Client: The target is bacterial thymidylate kinase: MLIAFEGIDGSGKTTQAKKLYEYLKQKGYFVSLYREPGGTKVGEVLREILLTEELDERTELLLFEASRSKLIEEKIIPDLKRDKVVILDRFVLSTIAYQGYGKGLDVEFIKNLNEFATRGVKPDITLLLDIPVDIALRRLKEKNRFENKEFLEKVRKGFLELAKEEENVVVIDASGEEEEVFKEILRALSGVLRV

The starting binder is a nanobody: EVQLVESGGGLVQAGGSLRLSCAASGFTISVFDTTWYRQAPGKEREWVAAILSDGSTNYADSVKGRFTISRDNSKNTVYLQMNSLKPEDTAVYYCNVYRSIFPDLYAEYWGQGTQVTVSS

Computed backbone of the complex, before any changes:
């Protein structure tokens, strides 16, 4: 079982992914939680480069895909063969939304890179945590963080367009309270897991 | 090694000017959002001015029109030009840099602070 969490900055995605991880462990599932980029020795080196170096958008994209390829081969495929529940905090939709819709790279080319890097592995369900950008910016500002509104609007639009095109994407209204959002996540999973 | 070093603080009379510098080493400052904070004795740290990686700027209401934030990429340095200084601008000024590609893919660095004292 492969579950992906997606959403813009300020959506509460990481909090909800961690809550689900703990919840499923308490239910007796064998569960893994991975982050992208990272999750492997190679992936963590690539993560540091992405954070500290000035990179053009094309190089940045290729590094994300390289980290993904390594994580798929080293962790995700073996875990799925062992019948684990694998939770991803961001996956292929994030790359398309941020690098494609946000930064203007060719969306169809990114989709082809994703197919190559993932070896055709797809989530059984993708949980898109959607919030209005103004709410996301307010949450970020409360943590003394700032983000370009126009950029986040492009990224959010990208996620919503992808949700219409891609199978097994469930859009969750993440503007509410943390516990109410978690209930909606469990409700969405009731069709694929015993929750 | 990652470092941020503030400089340019000092004692100045009201109505005067100072230019603070935040020099980065071990990373490229232009890919980060840079924020100046200040903290007066017995008060909480407050946000002053920011320059985002895209070059856009933001200012707290208390400093608009008096302070200007800028970046020189060739020197890997961010500046805060402070004009028309008031005694209430007296504080330790801190430089913060932040970059987030995703909520769980981020880096944040703080400088040591530089003292600004404005005498009446």
């Amino acid at each position: 079982m492969l579950i992906a969490f997606e959403g813009i900055d300020g959506s509460g995605k990481t909090t909800q992914a961690k809550k689900l991880y703990e919840y499923l462990k308490q239910k007796g599932y064998f569960v893994s939680l991975y982050r992208e980029p990272g999750g492997t020795k190679v992936g963590e080196v690539l993560r540091e480069i992405l954070l500290t170096e000035e990179l053009d958008e094309r190089t940045e994209l290729l590094l994300f895909e390289a980290s993904r390829s390594k994580l798929i081969e080293e962790k995700i495929i073996p875990d799925l063969k062992r019948d684990k529940v694998v939770i991803l905090d961001r996956f292929v939709l994030s790359t398309i939304a941020y690098q494609g819709y946000g930064k203007g790279l060719d969306v169809e080319f990114i989709k082809n890179l994703n197919e190559f890097a993932t070896r055709g592995v797809k989530p059984d369900i993708t949980l898109l945590l959607d919030i209005p950008v103004d709410i996301a910016l307010r949450r970020l500002k409360e943590k003394n963080r700032f983000e370009n509104k126009e950029f986040l609007e492009k990224v959010r639009k990208g996620f919503l367009e992808l949700a219409k095109e891609e199978e097994n994407v469930v859009v969750i209204d993440a503007s509410g309270e943390e516990e109410e959002v978690f209930k909606e996540i469990l409700r969405a999973l009731s069709g694929v897991l015993r929750v | 090694e990652v470092q941020l070093v503030e400089s340019g603080g000092g004692l100045v009379q009201a109505g005067g000017s100072l230019r603070l510098s935040c020099a980065a080493s071990g990373f490229t400052i232009s890919v980060f959002d840079t924020t100046w904070y200040r903290q007066a004795p017995g008060k909480e740290r407050e946000w002053v001015a920011a320059i985002l990686s895209d070059g856009s700027t933001n200012y707290a209401d208390s400093v608009k029109g008096r302070f200007t934030i800028s970046r020189d990429n060739s020197k890997n340095t961010v500046y805060l030009q402070m004009n028309s200084l008031k005694p209430e601008d007296t504080a330790v000024y801190y430089c913060n840099v932040y970059r987030s590609i995703f909520p769980d893919l981020y880096a944040e660095y703080w400088g040591q602070g530089t003292q600004v004292t404005v005498s009446s």

Where do they meet?

Consultant: Numbering each chain sequentially, the binder's CDR3 reaches into a pocket lined by target Asp9, Pro37, Arg47, Phe64 and Arg90. CDR1 lies beside target Thr52 and Glu54. All structures and binding effects here are predictions, not experimental findings.

Client: Binder Phe32 only grazes target Leu51. Any binding benefit from F32V?

Consultant: None; it's a predicted liability. No reliable pose emerges, so contacts can't explain it, though the ring may support the loop's shape.

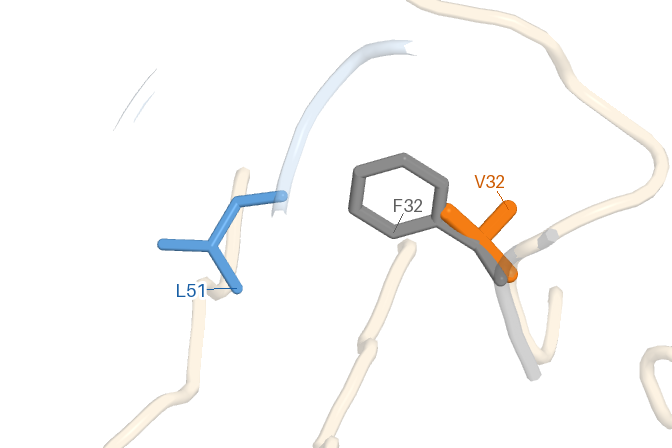
F32V beside target Leu51, with the old side chain gray, the new one orange and the target blue. Only one of the repeated predictions is pictured each time, with dashes for its possible hydrogen bonds; some don't hold up in repeat predictions, and the text doesn't count them.

Client: Binder Arg99 hydrogen-bonds to the backbone of target Leu50, Leu51 and Glu53 and salt-bridges Glu60. What verdict would you give R99S?

Consultant: Unfavourable; predicted binding goes down, and the binder's placement becomes uncertain. Serine is probably too short to reach those partners.

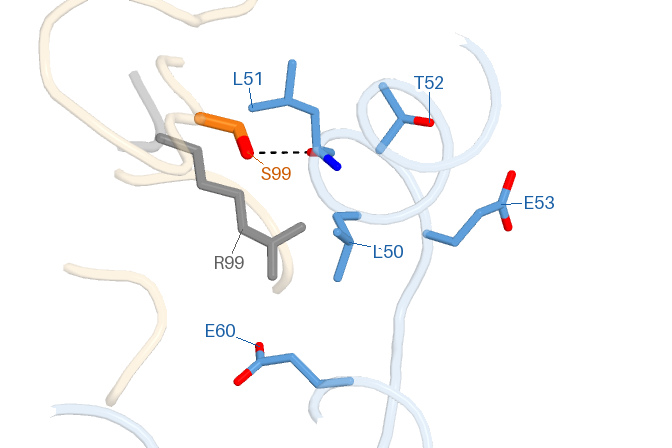
R99S with target Leu50, Leu51, Glu53 and Glu60.

Client: Binder Thr28 shares a backbone hydrogen bond with target Thr52 and touches Glu54. Does T28H bind less well?

Consultant: No, just as well in the model. Histidine loses that bond but rests against target Glu53 and Glu54, which may compensate. Thr28 stays.

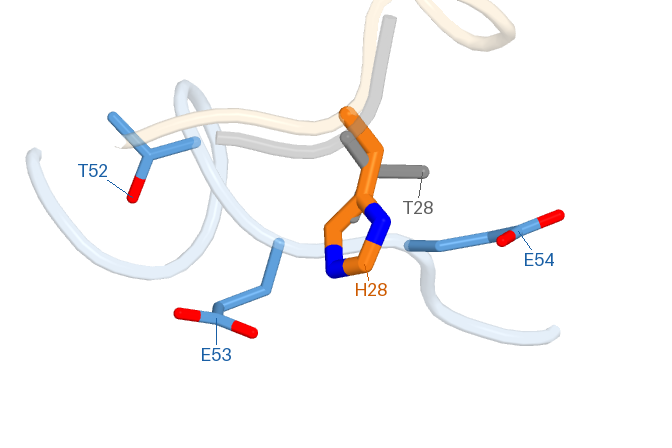
T28H with target Thr52, Glu53 and Glu54.

Client: Binder Glu108 salt-bridges target Arg145. How would binding shift with E108D?

Consultant: It is expected to stay level. The shorter aspartate keeps no lasting contact, suggesting the bridge matters little. Glu108 stays.

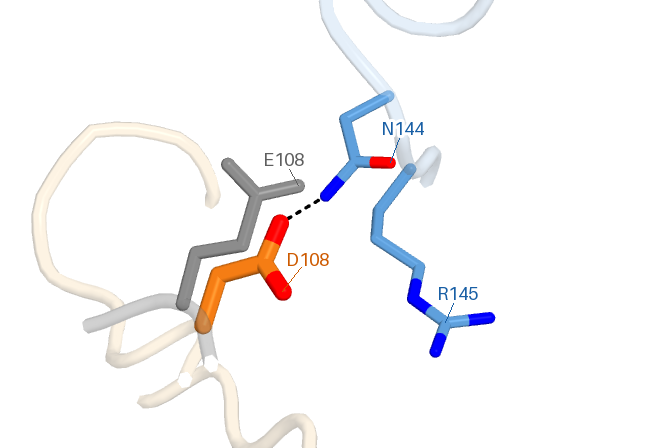
E108D with target Asn144 and Arg145.

Client: Binder Leu52 brushes target Phe146, binder Arg99 holds the target backbone, and binder Ile101 and Phe102 sit against target Phe64. What happens with L52H, R99Q, I101M and F102W together?

Consultant: Predicted binding gets much weaker, with no dependable pose. Losing arginine or crowding the pocket could be responsible, but this trial can't separate the mutations. The start remains the best design so far.

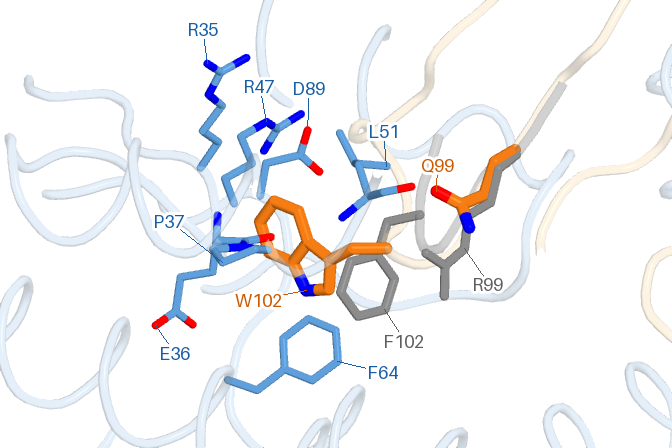
F102W and R99Q laid onto the earlier pose, with target Pro37, Leu51 and Phe64.

Client: Binder Phe27 grazes target Thr52, while binder Tyr98, Phe102 and Pro103 touch target Arg145, the Phe64 pocket and Asp9, respectively. Any benefit from F27S, Y98W, F102Y and P103E?

Consultant: Yes, a predicted benefit, and all four carry forward. Binder Glu103 salt-bridges target Lys143 and hydrogen-bonds to the Gly10 backbone, despite Asp9's nearby negative charge. Binder Tyr102 adds a hydrogen bond to target Gln99, while the other two contact much what they did before. The new polar contacts may help, but no mutation is isolated here.

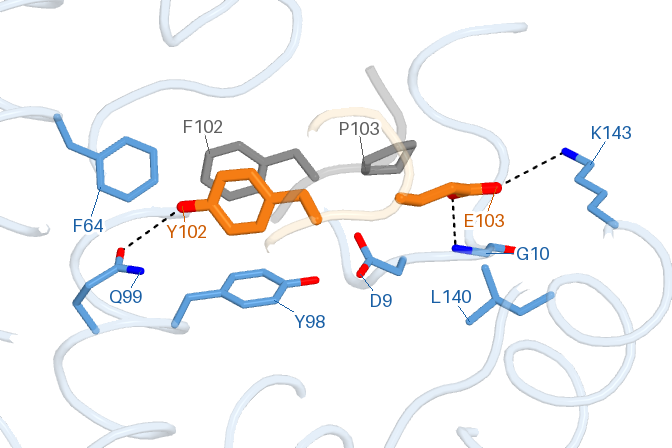
F102Y and P103E with target Gly10, Gln99 and Lys143.

Client: E103T replaces that glutamate beside target Lys143 and Gly10. Does it bind less well than the best design so far?

Consultant: Yes, less well by prediction. Threonine's backbone bonds to target Asp9 and Arg145, but the salt bridge and Gly10 bond disappear. Glutamate's reach and charge probably matter.

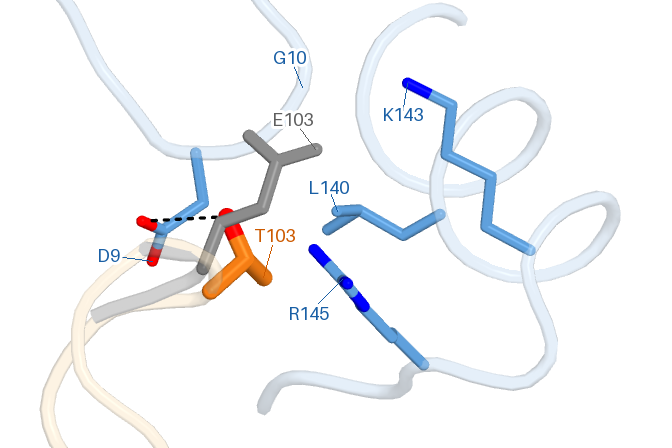
E103T with target Asp9, Gly10, Lys143 and Arg145.

Client: Binder Trp98 leans on target Arg145. How would binding shift with the reversal W98Y?

Consultant: It would probably not shift, according to the model. Tyrosine keeps the contact and adds a hydrogen bond, so either ring seems adequate. Trp98 stays.

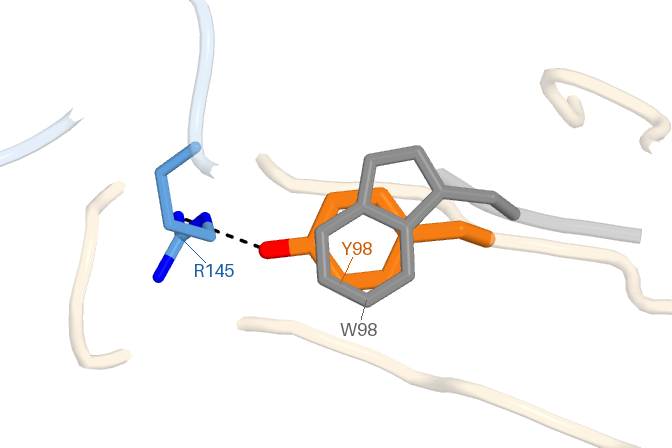
W98Y with target Arg145.

Client: Binder Ser27 skims target Thr52, and binder Trp98, Tyr102 and Glu103 engage target Arg145, Gln99 and Lys143, respectively. What happens with S27F, W98R, Y102R and E103P?

Consultant: Predicted binding gets weaker. Binder Phe27 meets target Thr52 and binder Arg102 bonds to target Glu36's backbone, but the ring against target Arg145 and the bridge to Lys143 are gone. Given E103T, losing glutamate plausibly contributes.

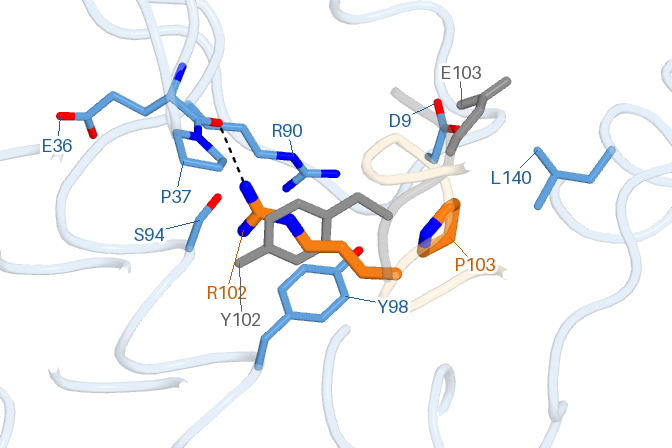
Y102R and E103P with target Asp9, Glu36, Arg90 and Leu140.

Client: Binder Asp104 salt-bridges target Lys13 and Arg90, but lies near the like charges of Asp9 and Asp89. Any benefit from D104I?

Consultant: None; it's a large predicted liability, leaving no trustworthy pose. A hydrophobic side chain probably strands those positive charges without a partner.

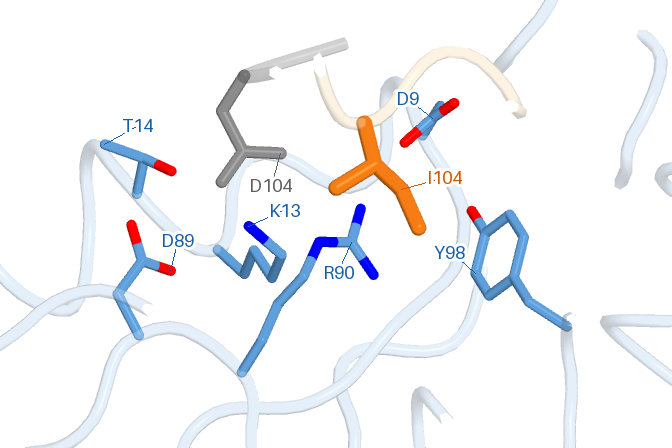
D104I laid onto the earlier pose, with target Asp9, Lys13, Asp89 and Arg90.

Client: Binder Thr28 still has its backbone bond to target Thr52. Your verdict on T28V?

Consultant: Unfavourable; computed binding goes down. Valine loses the bond and hardly reaches target Thr52. Histidine lost it harmlessly, so valine's problem may be the lack of replacement contacts or polarity.

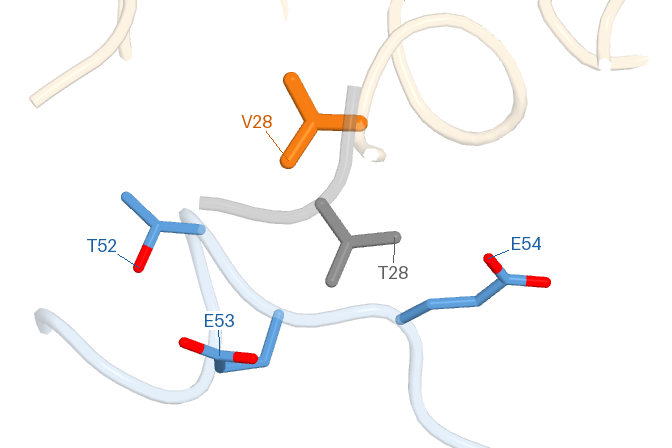
T28V with target Thr52, Glu53 and Glu54.

Client: D104N keeps roughly the same shape between target Lys13 and Arg90. Does it bind less well?

Consultant: Yes, the model says less well. Asparagine hydrogen-bonds to target Asp89 but loses both salt bridges. Together with D104I, this suggests the negative charge itself matters.

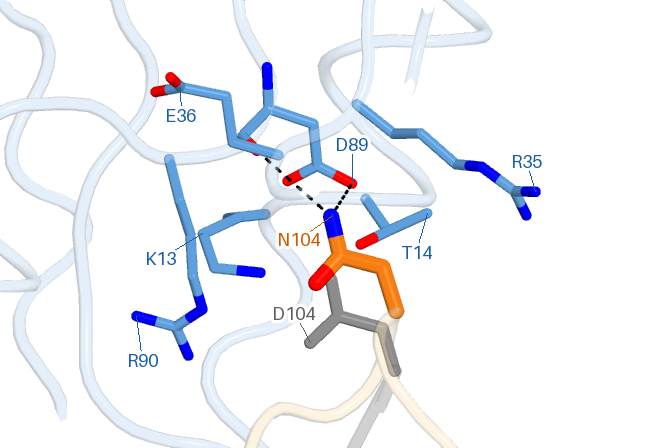
D104N with target Lys13, Asp89 and Arg90.

Client: Binder Tyr102 touches target Phe64, Arg90 and Tyr98 and bonds to target Gln99. How would binding shift with Y102R alone?

Consultant: It is expected to strengthen, making this the best design so far. Arginine hydrogen-bonds to target Glu36's backbone and lies along Arg90 despite their like charges. That bond may outweigh the repulsion, and the accompanying mutations probably masked the benefit earlier.

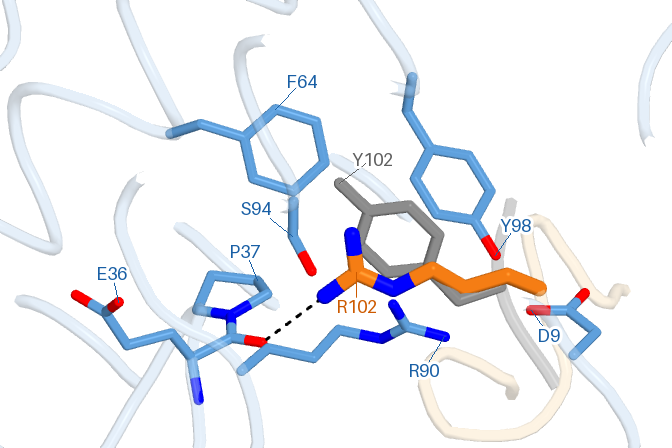
Y102R with target Glu36, Phe64 and Arg90.

Client: Binder Ser27 now rests on target Thr52. What happens if we go with S27L?

Consultant: Predicted binding improves, and leucine carries forward. It touches the same threonine, while binder Val2 and Val31 lose contact there. A larger nonpolar surface may fit better, though the contacts don't settle it.

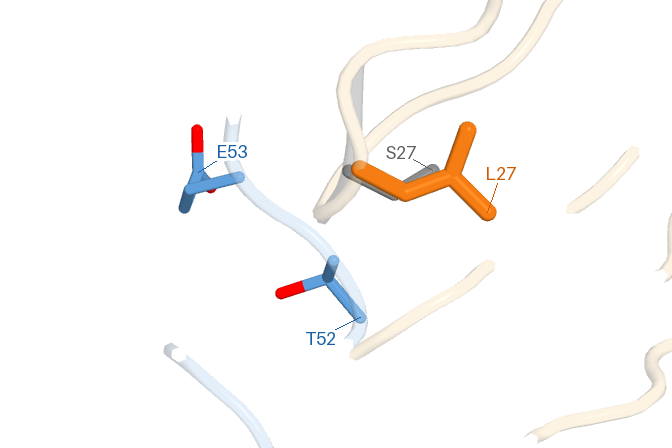
S27L with target Thr52 and Glu53.

Client: Binder Leu105 nestles among target Pro37, Arg47, Leu51 and Phe64. Binder Tyr106 grazes target Leu51, and binder Ala107 and Tyr109 touch target Leu51 and Thr52, respectively. Any benefit from L105W, Y106T, A107L and Y109H?

Consultant: None; predicted binding falls sharply. The binder shifts, gaining contacts with target Phe146 but losing CDR1's hold on Thr52 and Glu53. Binder Trp105 reaches target Arg35 and leaves Phe64. Added bulk may displace the loop, but no single mutation can be blamed.

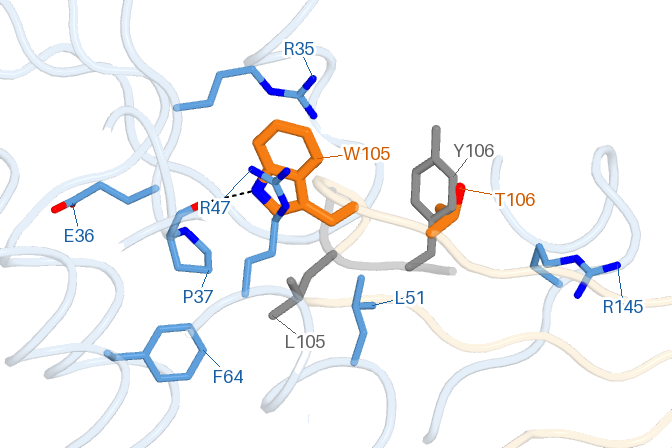
L105W and Y106T with target Arg35, Pro37, Leu51 and Phe64.

Client: Binder Gly26 lightly brushes target Thr52 and Glu53. Your verdict on G26S?

Consultant: Neutral; predicted binding is flat. Serine stays just as peripheral, which probably explains it. Gly26 remains.

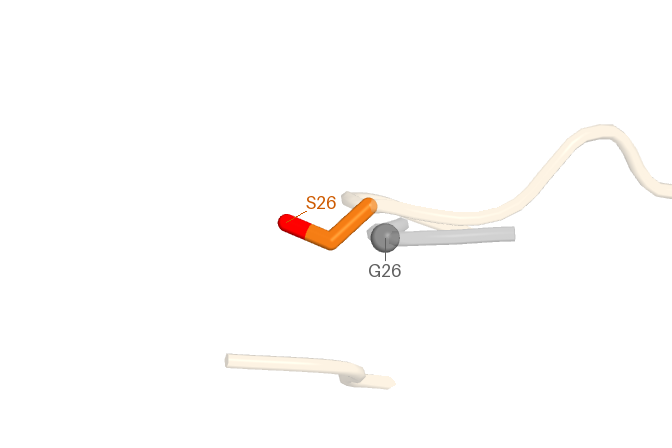
G26S, with no target residue close enough to draw.

Client: Binder Tyr106 has only glancing contact with target Arg47, Leu51 and Arg145. Does Y106G bind less well?

Consultant: Yes, less well in the model. Glycine still skims target Arg47 and Leu51, but binder Tyr109 loses target Thr52. Glycine may make the loop too flexible.

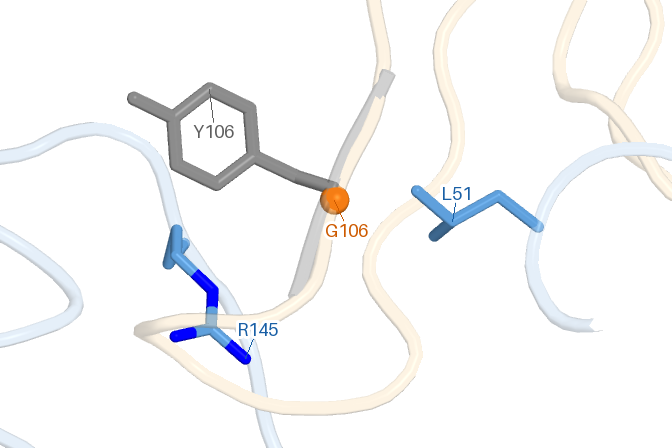
Y106G with target Leu51 and Arg145.

Client: Which design is best overall?

Consultant: The one from the S27L trial: EVQLVESGGGLVQAGGSLRLSCAASGLTISVFDTTWYRQAPGKEREWVAAILSDGSTNYADSVKGRFTISRDNSKNTVYLQMNSLKPEDTAVYYCNVWRSIREDLYAEYWGQGTQVTVSS

Relative to the start it carries F27L, Y98W, F102R and P103E. It is predicted to bind far better, with a confidently modelled interface.

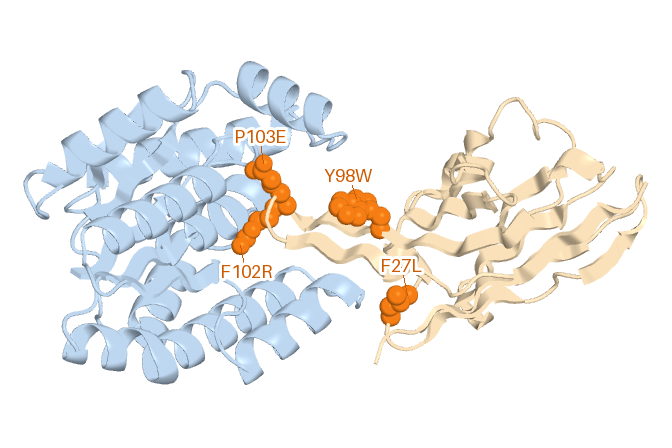
The final complex, with the target pale blue, the binder pale orange and side chains that differ from the start as orange spheres.

Client: What does this target want from a binder?

Consultant: The predictions favour a CDR3 with well-placed charges. Binder Glu103 pairs with target Lys143, and binder Asp104 with target Lys13 and Arg90. Arginines at binder positions 99 and 102 reach the target backbone around Leu51 and at Glu36. Binder Leu105 fills the nonpolar patch by target Phe64, and either tyrosine or tryptophan serves at binder position 98. In CDR1, they favour leucine at 27 against target Thr52, and threonine or histidine over valine at 28.

They argue against neutralising the acids at binder positions 103 and 104, shortening Arg99, or remodelling the stretch from 105 to 109 all at once. They also disfavour shrinking binder Phe32 or Tyr106, whose rings seem to matter even when they make little direct contact.